# Antibody mutations against a CBS domain-containing protein from *Haloquadratum walsbyi*

The target is a CBS domain-containing protein from *Haloquadratum walsbyi*, and the binder is an antibody Fv. The structures and the outcomes below are all computed by a model; none is measured.

Target sequence: MSTPATYRDSTQLCLPCETVAEFRESLNEQFVITVVTGDDDCCIIGSPVEIESVTRFLVRRGVLTQ

Starting Fv, heavy chain then light chain: VH: DVQLKQSGSSLVQPSQSLSVTCTVSGFSGKYYYDHWVRQSPGKGLEWLGVIKLGGNHHYNAAFISRLSITKDNSKSQVFFKMNSLQARDTAIYYCARKDIDTDEPTAMEYWGQGTSVTVSS VL: DIQVTQTPSSLSASLGGKVTITCKTSQDVSNYLAWYQHKPGKGPRLLIHYASNLQPGIPSRFSGSGSGRDYSFSISNLEPEDIATYYCLQYYGPETFGGGTKLEIK

Folding the sequences together gives this model.
């Protein structure tokens, strides 16, 4: 089921925490990122190119809404 | 064949707004970003901003107070608006599309024909 | 903010010759560097992405190389159709174009 992404700038992609948790091990294994838990969501933080690569990873798994 | 067709708006008075619509046809990808770029006589190509997945955007800091990029996925359209135009904003404005579901990193591959904008002095 | 310095700003060369254009970036862009051709009346044309990867349909006389902060673009066997302005683009961070190189054939 696709989820709307929220980008807070070129270095942060924020999603519902349960969505991030589903992929957390894979994300940490494949990318240089940090996951920060907020009040309403979980944010994946990395360089702009890492965030784009994470985006590609998630769209290929049908997670993100266009 | 992928085509990005831009609406035309040629002459703008100072302090008025510019609006350009980019309509995309023939693109087979599902996930993409749409960028706006301008070419001015003195500065060459200048990146203005991008609209990403879900309507998320990122704008060039020099334009952030004047720029609005939005889209309508059902019509395959992207909308560019820039406020408070001055003579220095005279340029050709382009939309461009980047496919983000590719095996290797790539850049803006598909471009519109350009919209020539003149701001009268 | 990543600054891009492109040299030279203009070039004049003979048919059949070779030209080289360089782009230097203010920080390492890890090959996230593209090269564009821009002709009057047309949208820019992507020639090379990821520093050295030629786009489909682009002749092999166009080439790109480099790494880190230093990138080069060359055209060999110059043809009249190569008259254009050429730009590099870094896309490691928010996009920044080089200042452009106007190529003329003498």
């Amino acid at each position: 089921m696709s989820t709307p992404a929220t980008y807070r700038d070129s270095t942060q992609l924020c999603l519902p925490c349960e969505t991030v948790a589903e992929f957390r091990e894979s994300l940490n294994e494949q990318f240089v990122i940090t996951v920060v838990t907020g009040d309403d969501d979980c944010c994946i933080i990395g360089s702009p190119v890492e965030i784009e690569s994470v985006t590609r990873f998630l769209v290929r798994r049908g997670v993100l809404t266009q | 064949d992928v085509q990005l067709k831009q609406s035309g708006s040629s002459l703008v008075q100072p302090s008025q707004s510019l609006s350009v619509t980019c309509t995309v046809s023939g693109f087979s990808g599902k996930y993409y970003y749409d960028h706006w770029v301008r070419q001015s006589p003195g500065k060459g190509l200048e990146w203005l901003g991008v609209i990403k997945l879900g309507g998320n955007h990122h704008y060039n800091a020099a334009f952030i107070s004047r720029l609005s990029i939005t889209k309508d996925n059902s019509k395959s359209q992207v909308f560019f608006k820039m406020n408070s135009l001055q003579a220095r904003d005279t340029a050709i404005y382009y939309c461009a599309r980047k496919d983000i579901d590719t095996d290797e990193p790539t850049a803006m591959e598909y471009w519109g024909q350009g919209t020539s904008v003149t701001v009268s002095s | 903010d990543i600054q891009v310095t492109q040299t030279p700003s203009s070039l004049s060369a003979s048919l059949g010759g070779k030209v080289t254009i360089t782009c230097k970036t203010s920080q390492d862009v890890s090959n996230y560097l593209a090269w564009y051709q821009h002709k009057p009346g047309k949208g820019p044309r992507l020639l090379i992405h990821y520093a050295s990867n030629l786009q489909p349909g682009i002749p092999s006389r166009f080439s790109g190389s480099g790494s880190g902060r230093d990138y080069s673009f060359s055209i060999s066997n110059l043809e009249p159709e190569d008259i254009a302005t050429y730009y590099c683009l870094q896309y490691y961070g928010p996009e920044t174009f080089g200042g452009g190189t106007k190529l003329e054939i003498k």

Residues are numbered sequentially along each chain, not by an antibody scheme.

The modelled site combines a target helix (Pro48 to Arg60), a strand edge at Thr6 and Tyr7, and the chain's tail, Leu64 to Gln66. The helix offers acidic Glu52, basic Arg56 and Arg60, and greasy Val49 and Val59. In the starting design, heavy-chain CDR-H1 and CDR-H2 cover the tail and strand, CDR-H3 lies along the helix, and light-chain Tyr32 and Tyr92 pack on Val49.

## 1. Heavy-chain Y32W + D103T

This candidate is predicted to bind worse than the starting design, which remains the working design. In CDR-H1, Trp32 preserves what Tyr32 does: its backbone hydrogen-bonds to target Gln66 and its ring packs there. In CDR-H3, Asp103 forms a salt bridge with target Arg60, whereas Thr103 makes only slight contact with Arg56 and Arg60. Losing that charge pair probably contributes, though the two mutations are not tested apart.

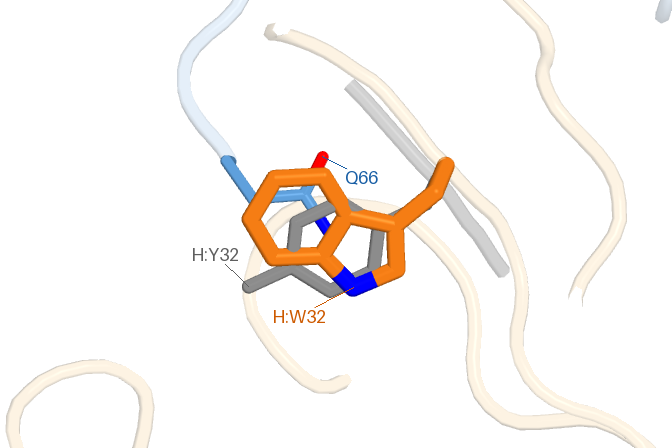
Heavy-chain Y32W beside target Gln66, with the old side chain in gray, the new one in orange and the target in blue. Only one of the repeated predictions is pictured each time, with dashes for its possible hydrogen bonds; the text goes by what most predictions agree on, which may be fewer bonds.

## 2. Heavy-chain L53K + N56L

The pair is predicted to be strongly deleterious, and the working design stays as it is. Both positions are in CDR-H2. Leu53 packs on target Leu64 and Gln66, while the Asn56 side chain hydrogen-bonds to the backbone of Ala5 and Tyr7 and packs on Thr6 and Tyr7. The model finds no reliable placement for the new candidate. A plausible reading is that the swap puts charge where grease is wanted and grease where polarity is wanted.

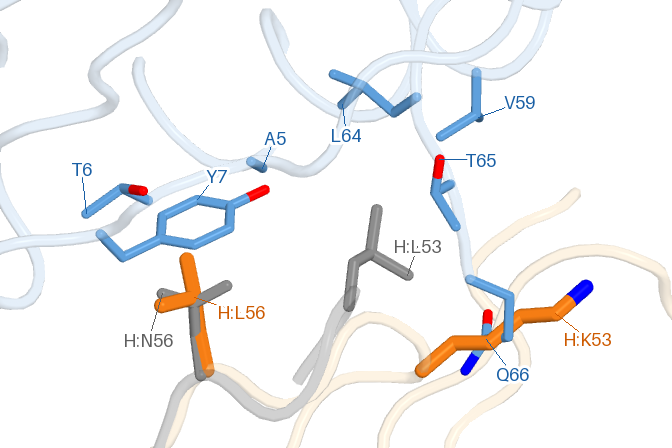
Heavy-chain L53K and N56L, laid onto the earlier design's pose, near target Ala5, Thr6, Tyr7, Val59, Leu64, Thr65 and Gln66.

## 3. Heavy-chain Y32L + G54A + P105K, light-chain G93P

In silico, this candidate underperforms the working design by a wide margin and is dropped. Heavy-chain Tyr32 packs on target Gln66, and Gly54 in CDR-H2 shares a backbone-to-backbone hydrogen bond with the same residue. Heavy-chain Pro105 and light-chain Gly93 have only slight contact, with Arg56 and Pro48 respectively. The predicted complex is too uncertain to show new contacts. Leu32 lacks an aromatic ring, which may matter, but four simultaneous mutations hide the cause.

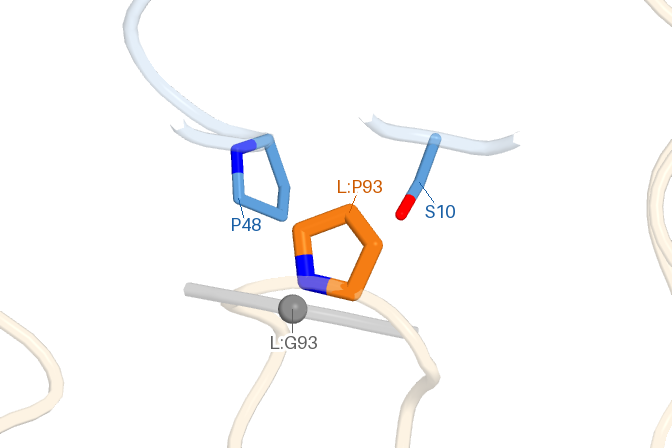
Light-chain G93P, laid onto the earlier design's pose, near target Ser10 and Pro48.

## 4. Light-chain Y32N + Y92P

Together these mutations are expected to reduce affinity severely, so the starting design still leads. Tyr32 in CDR-L1 and Tyr92 in CDR-L3 both pack on target Val49. Neither replacement is aromatic, and the model no longer settles on a binding arrangement. The likely problem is the loss of both rings from a hydrophobic contact, although the candidate cannot say which tyrosine matters more.

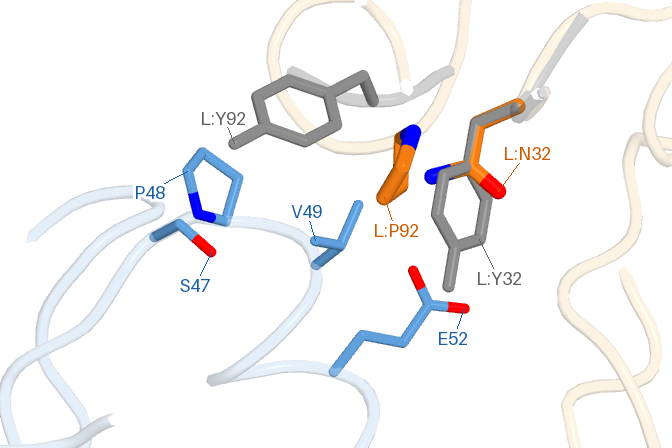
Light-chain Y92P and Y32N, laid onto the earlier design's pose, near target Ser47, Pro48, Val49 and Glu52.

## 5. Heavy-chain Y31F + Y32M + Y33H + G54S

The combination is predicted to bind far worse, and the working design is unchanged. Before mutation, Tyr31 packs on target Val59 and Gln66, Tyr32 engages Gln66, Tyr33 lightly touches Tyr7 and Thr55, and Gly54 makes its backbone bond to Gln66. No dependable pose emerges afterwards. Three neighbouring CDR-H1 tyrosines change at once, so the result does not condemn any one of them, including the mild Y31F.

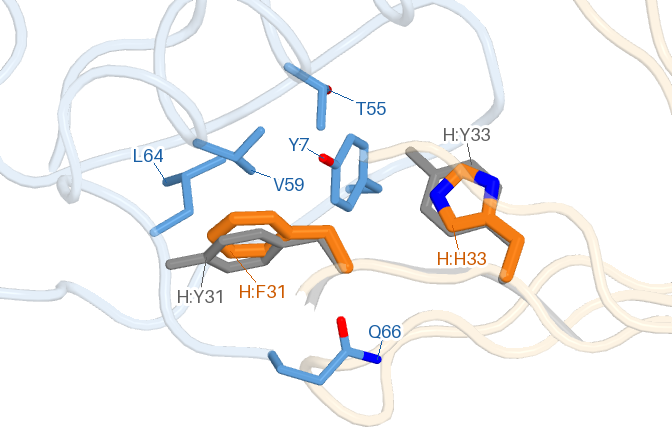
Heavy-chain Y31F and Y33H, laid onto the earlier design's pose, near target Tyr7, Thr55, Val59, Leu64 and Gln66.

## 6. Heavy-chain Y31L + G54H + T102D + P105E

This set is predicted to be highly deleterious and is not carried forward. Here the model does give a pose, but a shifted one. Leu31 packs on target Arg56 and Arg60 instead of Val59 and Gln66, and His54 moves to Leu64 and Thr65. Asp102 and Glu105 find no steady partner, despite the arginines nearby. Heavy-chain Lys98 also loses its salt bridge with Glu52, and Asn56 its bond to Tyr7. The shift accounts for the lost contacts, but not for which mutation causes it.

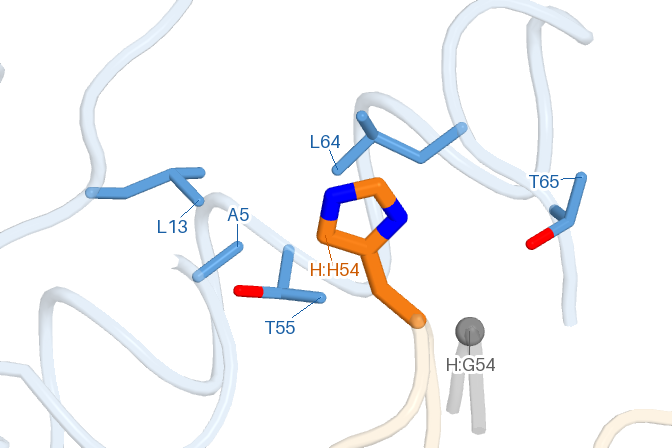
Heavy-chain G54H, with the old binder laid onto the new pose, near target Ala5, Leu13, Thr55, Leu64 and Thr65.

## 7. Heavy-chain K30P + Y31N + D101L, light-chain G93S

Measured against the still-unchanged starting design, the candidate underperforms heavily in silico and is set aside. Tyr31 supplies packing on target Val59 and Gln66, and Asp101 in CDR-H3 a salt bridge with Arg60. Lys30 and light-chain Gly93 contribute little direct contact. The new interface is not confidently modelled. Asn31 is a poor substitute for an aromatic ring, which may be part of the trouble; the effect of D101L alone remains open.

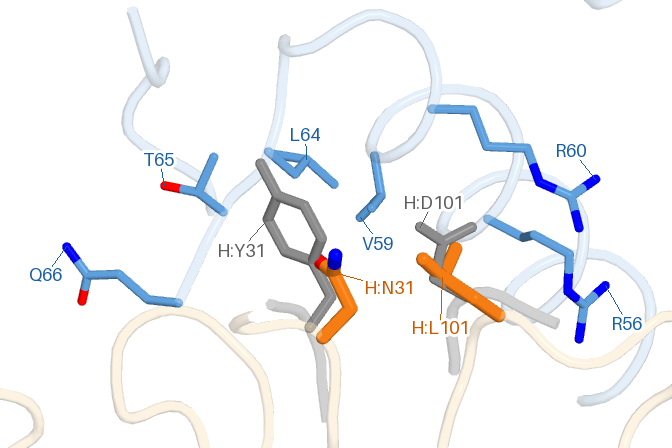
Heavy-chain Y31N and D101L near target Arg56, Val59, Arg60, Leu64, Thr65 and Gln66.

## 8. Heavy-chain G54Q + K98R

This pair is predicted to bind better, and it becomes the working design. Gly54 has no side chain to offer, whereas the Gln54 side chain hydrogen-bonds to the backbone of target Thr3 and Thr65. In CDR-H3, Arg98 keeps the salt bridge with Glu52 but sits near like-charged Arg56. Heavy-chain Tyr31 and light-chain Tyr92 gain contacts, while heavy-chain Thr102 and light-chain Pro94 each lose one. The new polar reach of Gln54 is a reasonable explanation, not an isolated one.

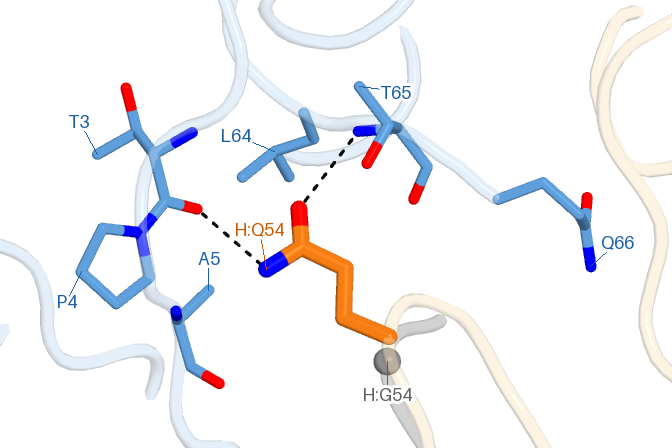
Heavy-chain G54Q near target Thr3, Pro4, Ala5, Leu64, Thr65 and Gln66.

## 9. Heavy-chain D101Y, light-chain Y32F

Against the new working design, this candidate is predicted to be markedly worse, and it is rejected. Heavy-chain Asp101 pairs with target Arg60, and light-chain Tyr32 packs on Val49. Tyr101 removes the negative charge; Phe32 keeps a ring and loses only a hydroxyl. The model cannot place the resulting complex with confidence, so the contacts do not reveal which mutation does the damage.

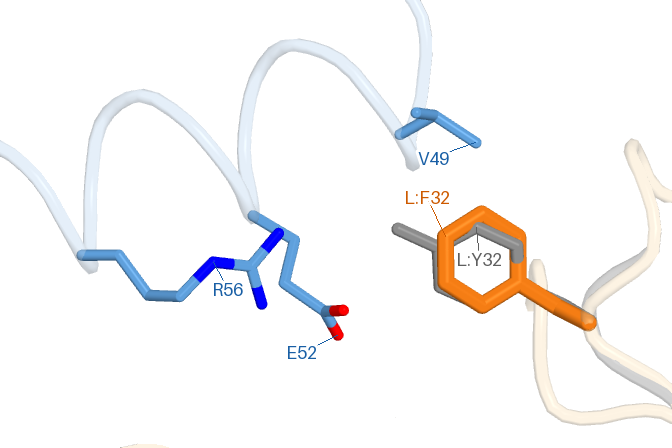
Light-chain Y32F, laid onto the earlier design's pose, near target Val49, Glu52 and Arg56.

## 10. Heavy-chain K30E + D101L

The two mutations together are expected to enhance affinity, and the candidate becomes the working design. Leu101 gives up the salt bridge with target Arg60 and instead packs on Arg56, Val59 and Arg60. Glu30, like Lys30, makes only slight contact with Gln66. Heavy-chain Tyr31 and light-chain Pro94 also gain packing, although Tyr31 loses a hydrogen bond to the Val59 backbone. Hydrophobic contact from Leu101 may outweigh the lost charge pair, but any share owed to K30E is unknown.

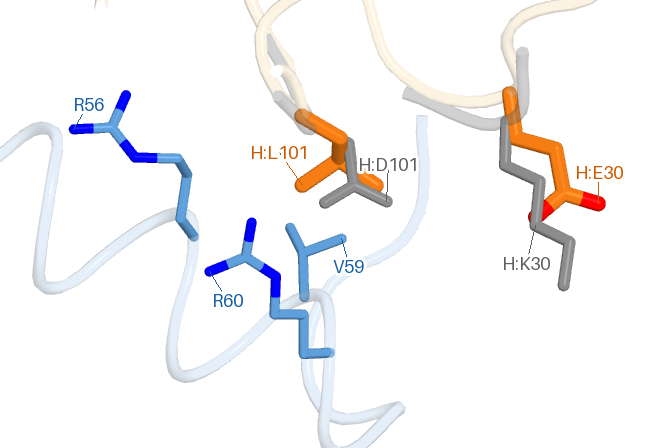
Heavy-chain D101L and K30E near target Arg56, Val59 and Arg60.

## 11. Heavy-chain Q54A + P105Y

In silico, the candidate falls far short of the working design, which is retained. Gln54 now bonds through its side chain to the backbone of target Thr3 and Thr65, and through its own backbone to Gln66. Pro105 has no steady target contact. With the mutations in place, the predicted pose is unreliable. Alanine cannot make the side-chain hydrogen bonds, which probably hurts, though Tyr105 could also be responsible.

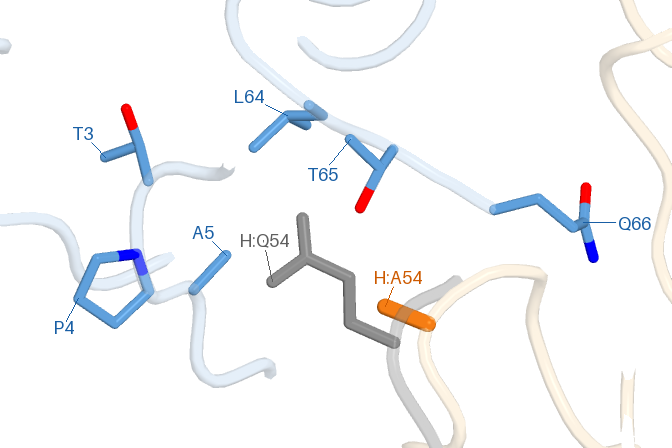
Heavy-chain Q54A, laid onto the earlier design's pose, near target Thr3, Pro4, Ala5, Leu64, Thr65 and Gln66.

## 12. Heavy-chain Q54R + N56D + H58P, light-chain Y32S

This four-part change is predicted to reduce binding drastically, leaving the working design in place. It alters three CDR-H2 residues: Gln54, with its bonds to the tail and Thr3; Asn56, with its bonds to Ala5 and Tyr7; and His58, which packs on target Asp9. It also strips the light-chain ring from Val49. No trustworthy interface remains to inspect. Serine's small polar side chain is a poor match for that valine, but blame cannot be divided among the four.

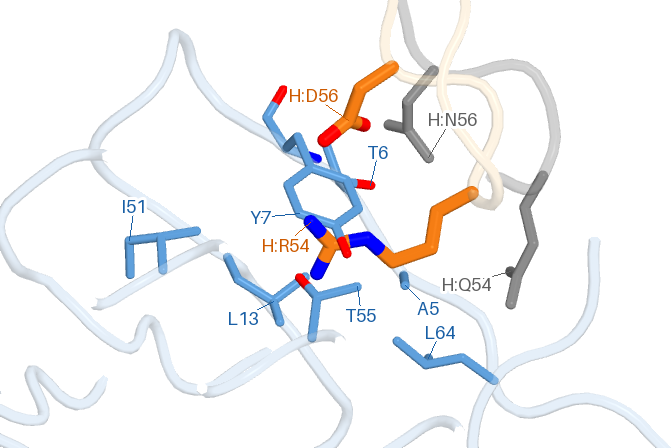
Heavy-chain Q54R and N56D, laid onto the earlier design's pose, near target Ala5, Thr6, Tyr7, Leu13, Ile51, Thr55 and Leu64.

## 13. Heavy-chain Y33F + L101E, light-chain Y32N + Y92R

The candidate is predicted to be severely deleterious, so nothing is carried forward. Heavy-chain Leu101 packs on target Arg56, Val59 and Arg60; light-chain Tyr32 and Tyr92 cover Val49, with Tyr92 also reaching Pro48. Glu101 might seem suited to the arginines, yet the complex as a whole is not confidently predicted. Replacing both light-chain rings with polar or charged groups is a likely contributor, and it prevents a fair reading of Glu101.

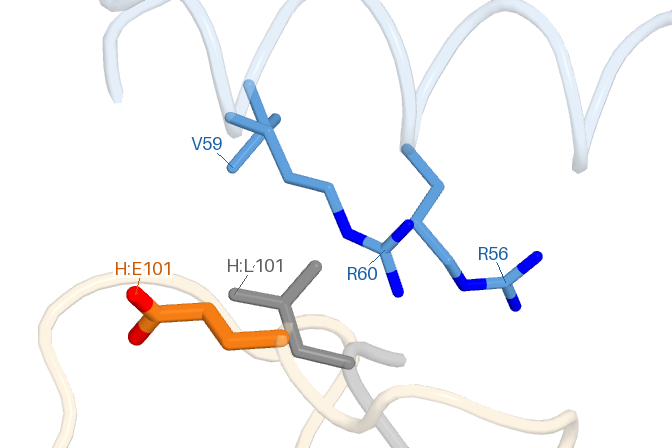
Heavy-chain L101E near target Arg56, Val59 and Arg60.

## 14. Heavy-chain Y31N + Q54G

This pair is predicted to bind much worse than the working design, which survives. The pose can be read this time. Asn31 still packs on target Val59 but loses Thr65, Gln66 and the hydrogen bond to the Leu64 backbone. Gly54 keeps the backbone bond to Gln66 but loses the side-chain bonds to Thr3 and Thr65. Heavy-chain Leu101 also gives up its contact with Arg60. Smaller side chains plausibly leave the tail less well held, with both positions implicated.

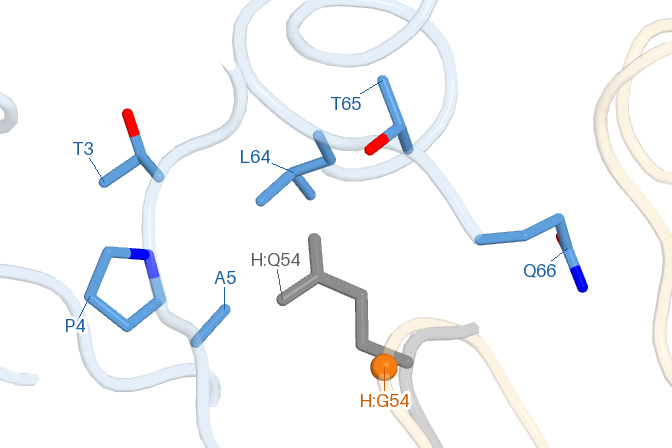
Heavy-chain Q54G near target Thr3, Pro4, Ala5, Leu64, Thr65 and Gln66.

## 15. Heavy-chain Y31R + Y32P + N56S + H58R

A large loss of affinity is expected from this group, and the working design is kept. Tyr31 and Tyr32 provide the CDR-H1 packing on the target's tail, Asn56 bonds to the strand edge, and His58 touches Asp9. After mutation the model commits to no clear pose. Removing both aromatic rings probably weakens the grip on the tail; the separate effects of Ser56 and Arg58 cannot be judged.

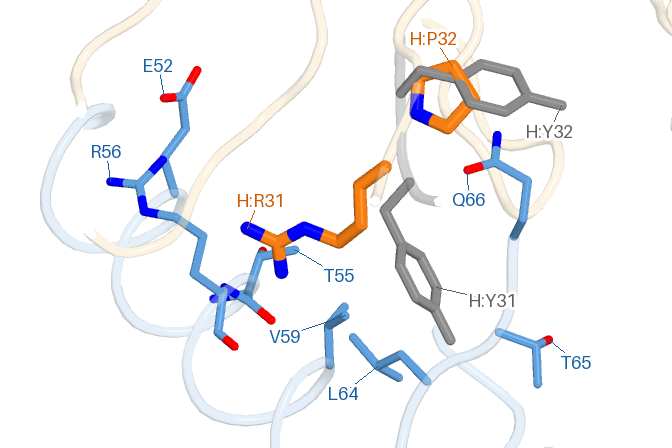
Heavy-chain Y31R and Y32P, laid onto the earlier design's pose, near target Glu52, Thr55, Arg56, Val59, Leu64, Thr65 and Gln66.

## 16. Heavy-chain Y31W + Y32G

Despite a readable pose, this candidate underperforms by a large margin in silico and is discarded. Trp31 retains the packing on target Val59, Thr65 and Gln66 but not the hydrogen bond to the Leu64 backbone. Gly32 keeps its backbone bond to Gln66 but has no ring to pack there. Heavy-chain Gln54, His58 and Lys71 each lose a contact, while Leu101 and Asp103 gain bonds to Arg60. The missing ring at position 32 is one plausible cause, not a proven one.

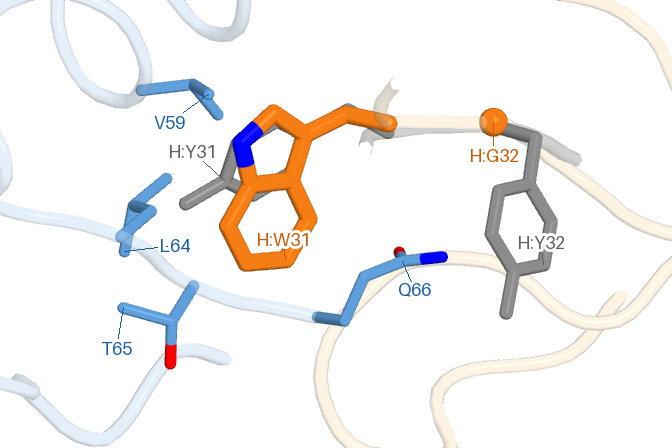
Heavy-chain Y31W and Y32G near target Val59, Leu64, Thr65 and Gln66.

## 17. Heavy-chain Y31F + G55D + R98K + P105L

This candidate outperforms its predecessor in silico and becomes the working design. Phe31 keeps all the packing of Tyr31 on target Val59, Thr65 and Gln66 while losing the bond to the Leu64 backbone. Lys98, the starting residue restored, stays near Arg56 without its salt bridge to Glu52. That acid is instead met by heavy-chain Lys52, through a salt bridge, and by Tyr33, through a hydrogen bond and packing. Asp55 and Leu105 make no steady contact. The regained partners for Glu52 may explain the improvement, but no single mutation can claim it.

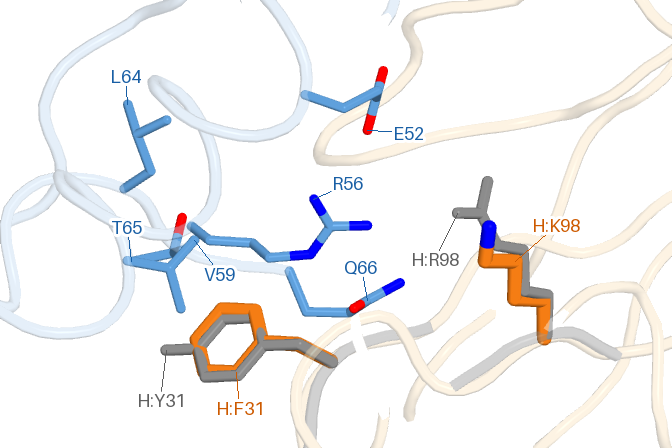
Heavy-chain Y31F and R98K near target Glu52, Arg56, Val59, Leu64, Thr65 and Gln66.

## 18. Heavy-chain Y32F + N56I

The pair is predicted to bind worse, so the working design stands. Phe32 retains both the backbone hydrogen bond to target Gln66 and the packing there. Ile56 packs on Ala5 and Tyr7 but cannot replace the side-chain hydrogen bonds Asn56 makes to their backbone. Gln54 gains packing on Leu64 and Thr65 yet loses its backbone bond to Gln66. The lost polar contacts at position 56 are the likelier cause, though Y32F is not cleared.

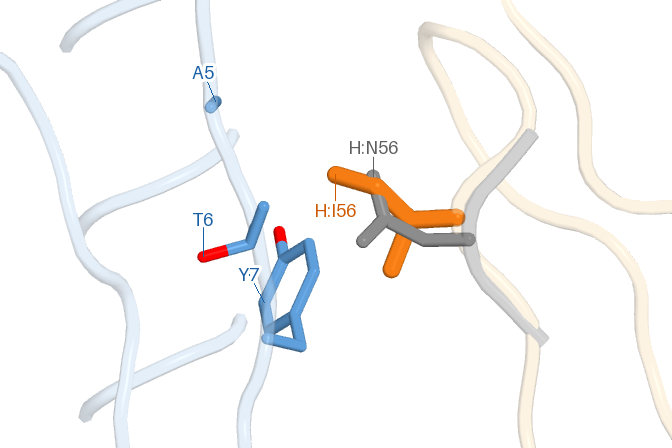
Heavy-chain N56I near target Ala5, Thr6 and Tyr7.

## The best design and what this target wants

The best design is the candidate from trial 17, predicted to bind far better than the start. It differs by heavy-chain K30E + Y31F + G54Q + G55D + D101L + P105L.

Final Fv, heavy chain then light chain: VH: DVQLKQSGSSLVQPSQSLSVTCTVSGFSGEFYYDHWVRQSPGKGLEWLGVIKLQDNHHYNAAFISRLSITKDNSKSQVFFKMNSLQARDTAIYYCARKDILTDELTAMEYWGQGTSVTVSS VL: DIQVTQTPSSLSASLGGKVTITCKTSQDVSNYLAWYQHKPGKGPRLLIHYASNLQPGIPSRFSGSGSGRDYSFSISNLEPEDIATYYCLQYYGPETFGGGTKLEIK

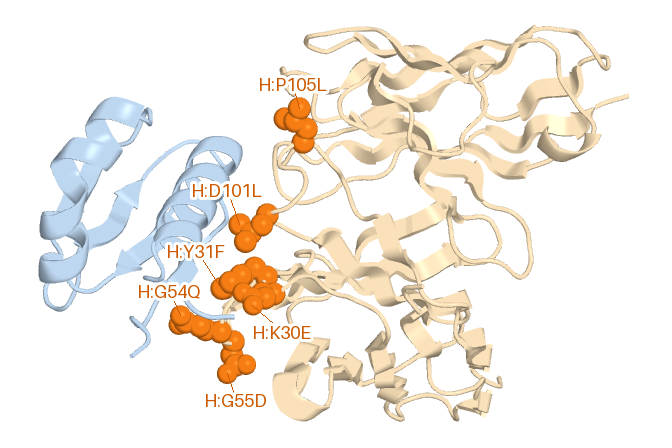
The whole final complex, with the target in pale blue, the binder in pale orange and the side chains that differ from the start as orange spheres.

The predictions favor an aromatic residue at heavy-chain position 31, against Val59 and the tail. Tyrosine and phenylalanine both appear in leading designs, while leucine, asparagine and arginine appear only in failures. Tryptophan fails too, but alongside Y32G. At position 32, tyrosine is never improved upon, and even the conservative tryptophan and phenylalanine occur only in weaker pairs.

In CDR-H2, the predictions favor glutamine at 54, where its side chain can hydrogen-bond to the target backbone. Glycine, alanine and arginine each accompany a large loss when they replace it. Asparagine at 56 suits the strand edge; leucine, aspartate, serine and isoleucine all arrive in losing combinations. Leu53 is best left hydrophobic, on the evidence of one paired test.

Along the helix, leucine at heavy-chain 101 fits the mixed surface of Val59 and the arginines, although its benefit is seen only together with K30E. Glu52 wants a basic or hydrogen-bonding partner, a role Lys52 and Tyr33 fill in the final model. Lysine and arginine at 98 both occur in improved designs, so neither is clearly preferred.

On the light chain, Tyr32 and Tyr92 are worth keeping against Val49 and Pro48. Every candidate that changes either fails badly, but always with other mutations, and even Y32F is unresolved. The effects of Glu30, Asp55 and Leu105 are also unresolved, since they make little or no direct contact. Above all, the predictions warn against removing several aromatic anchors at once or trading the hydrogen-bonding side chains of CDR-H2 for ones that cannot do the same work.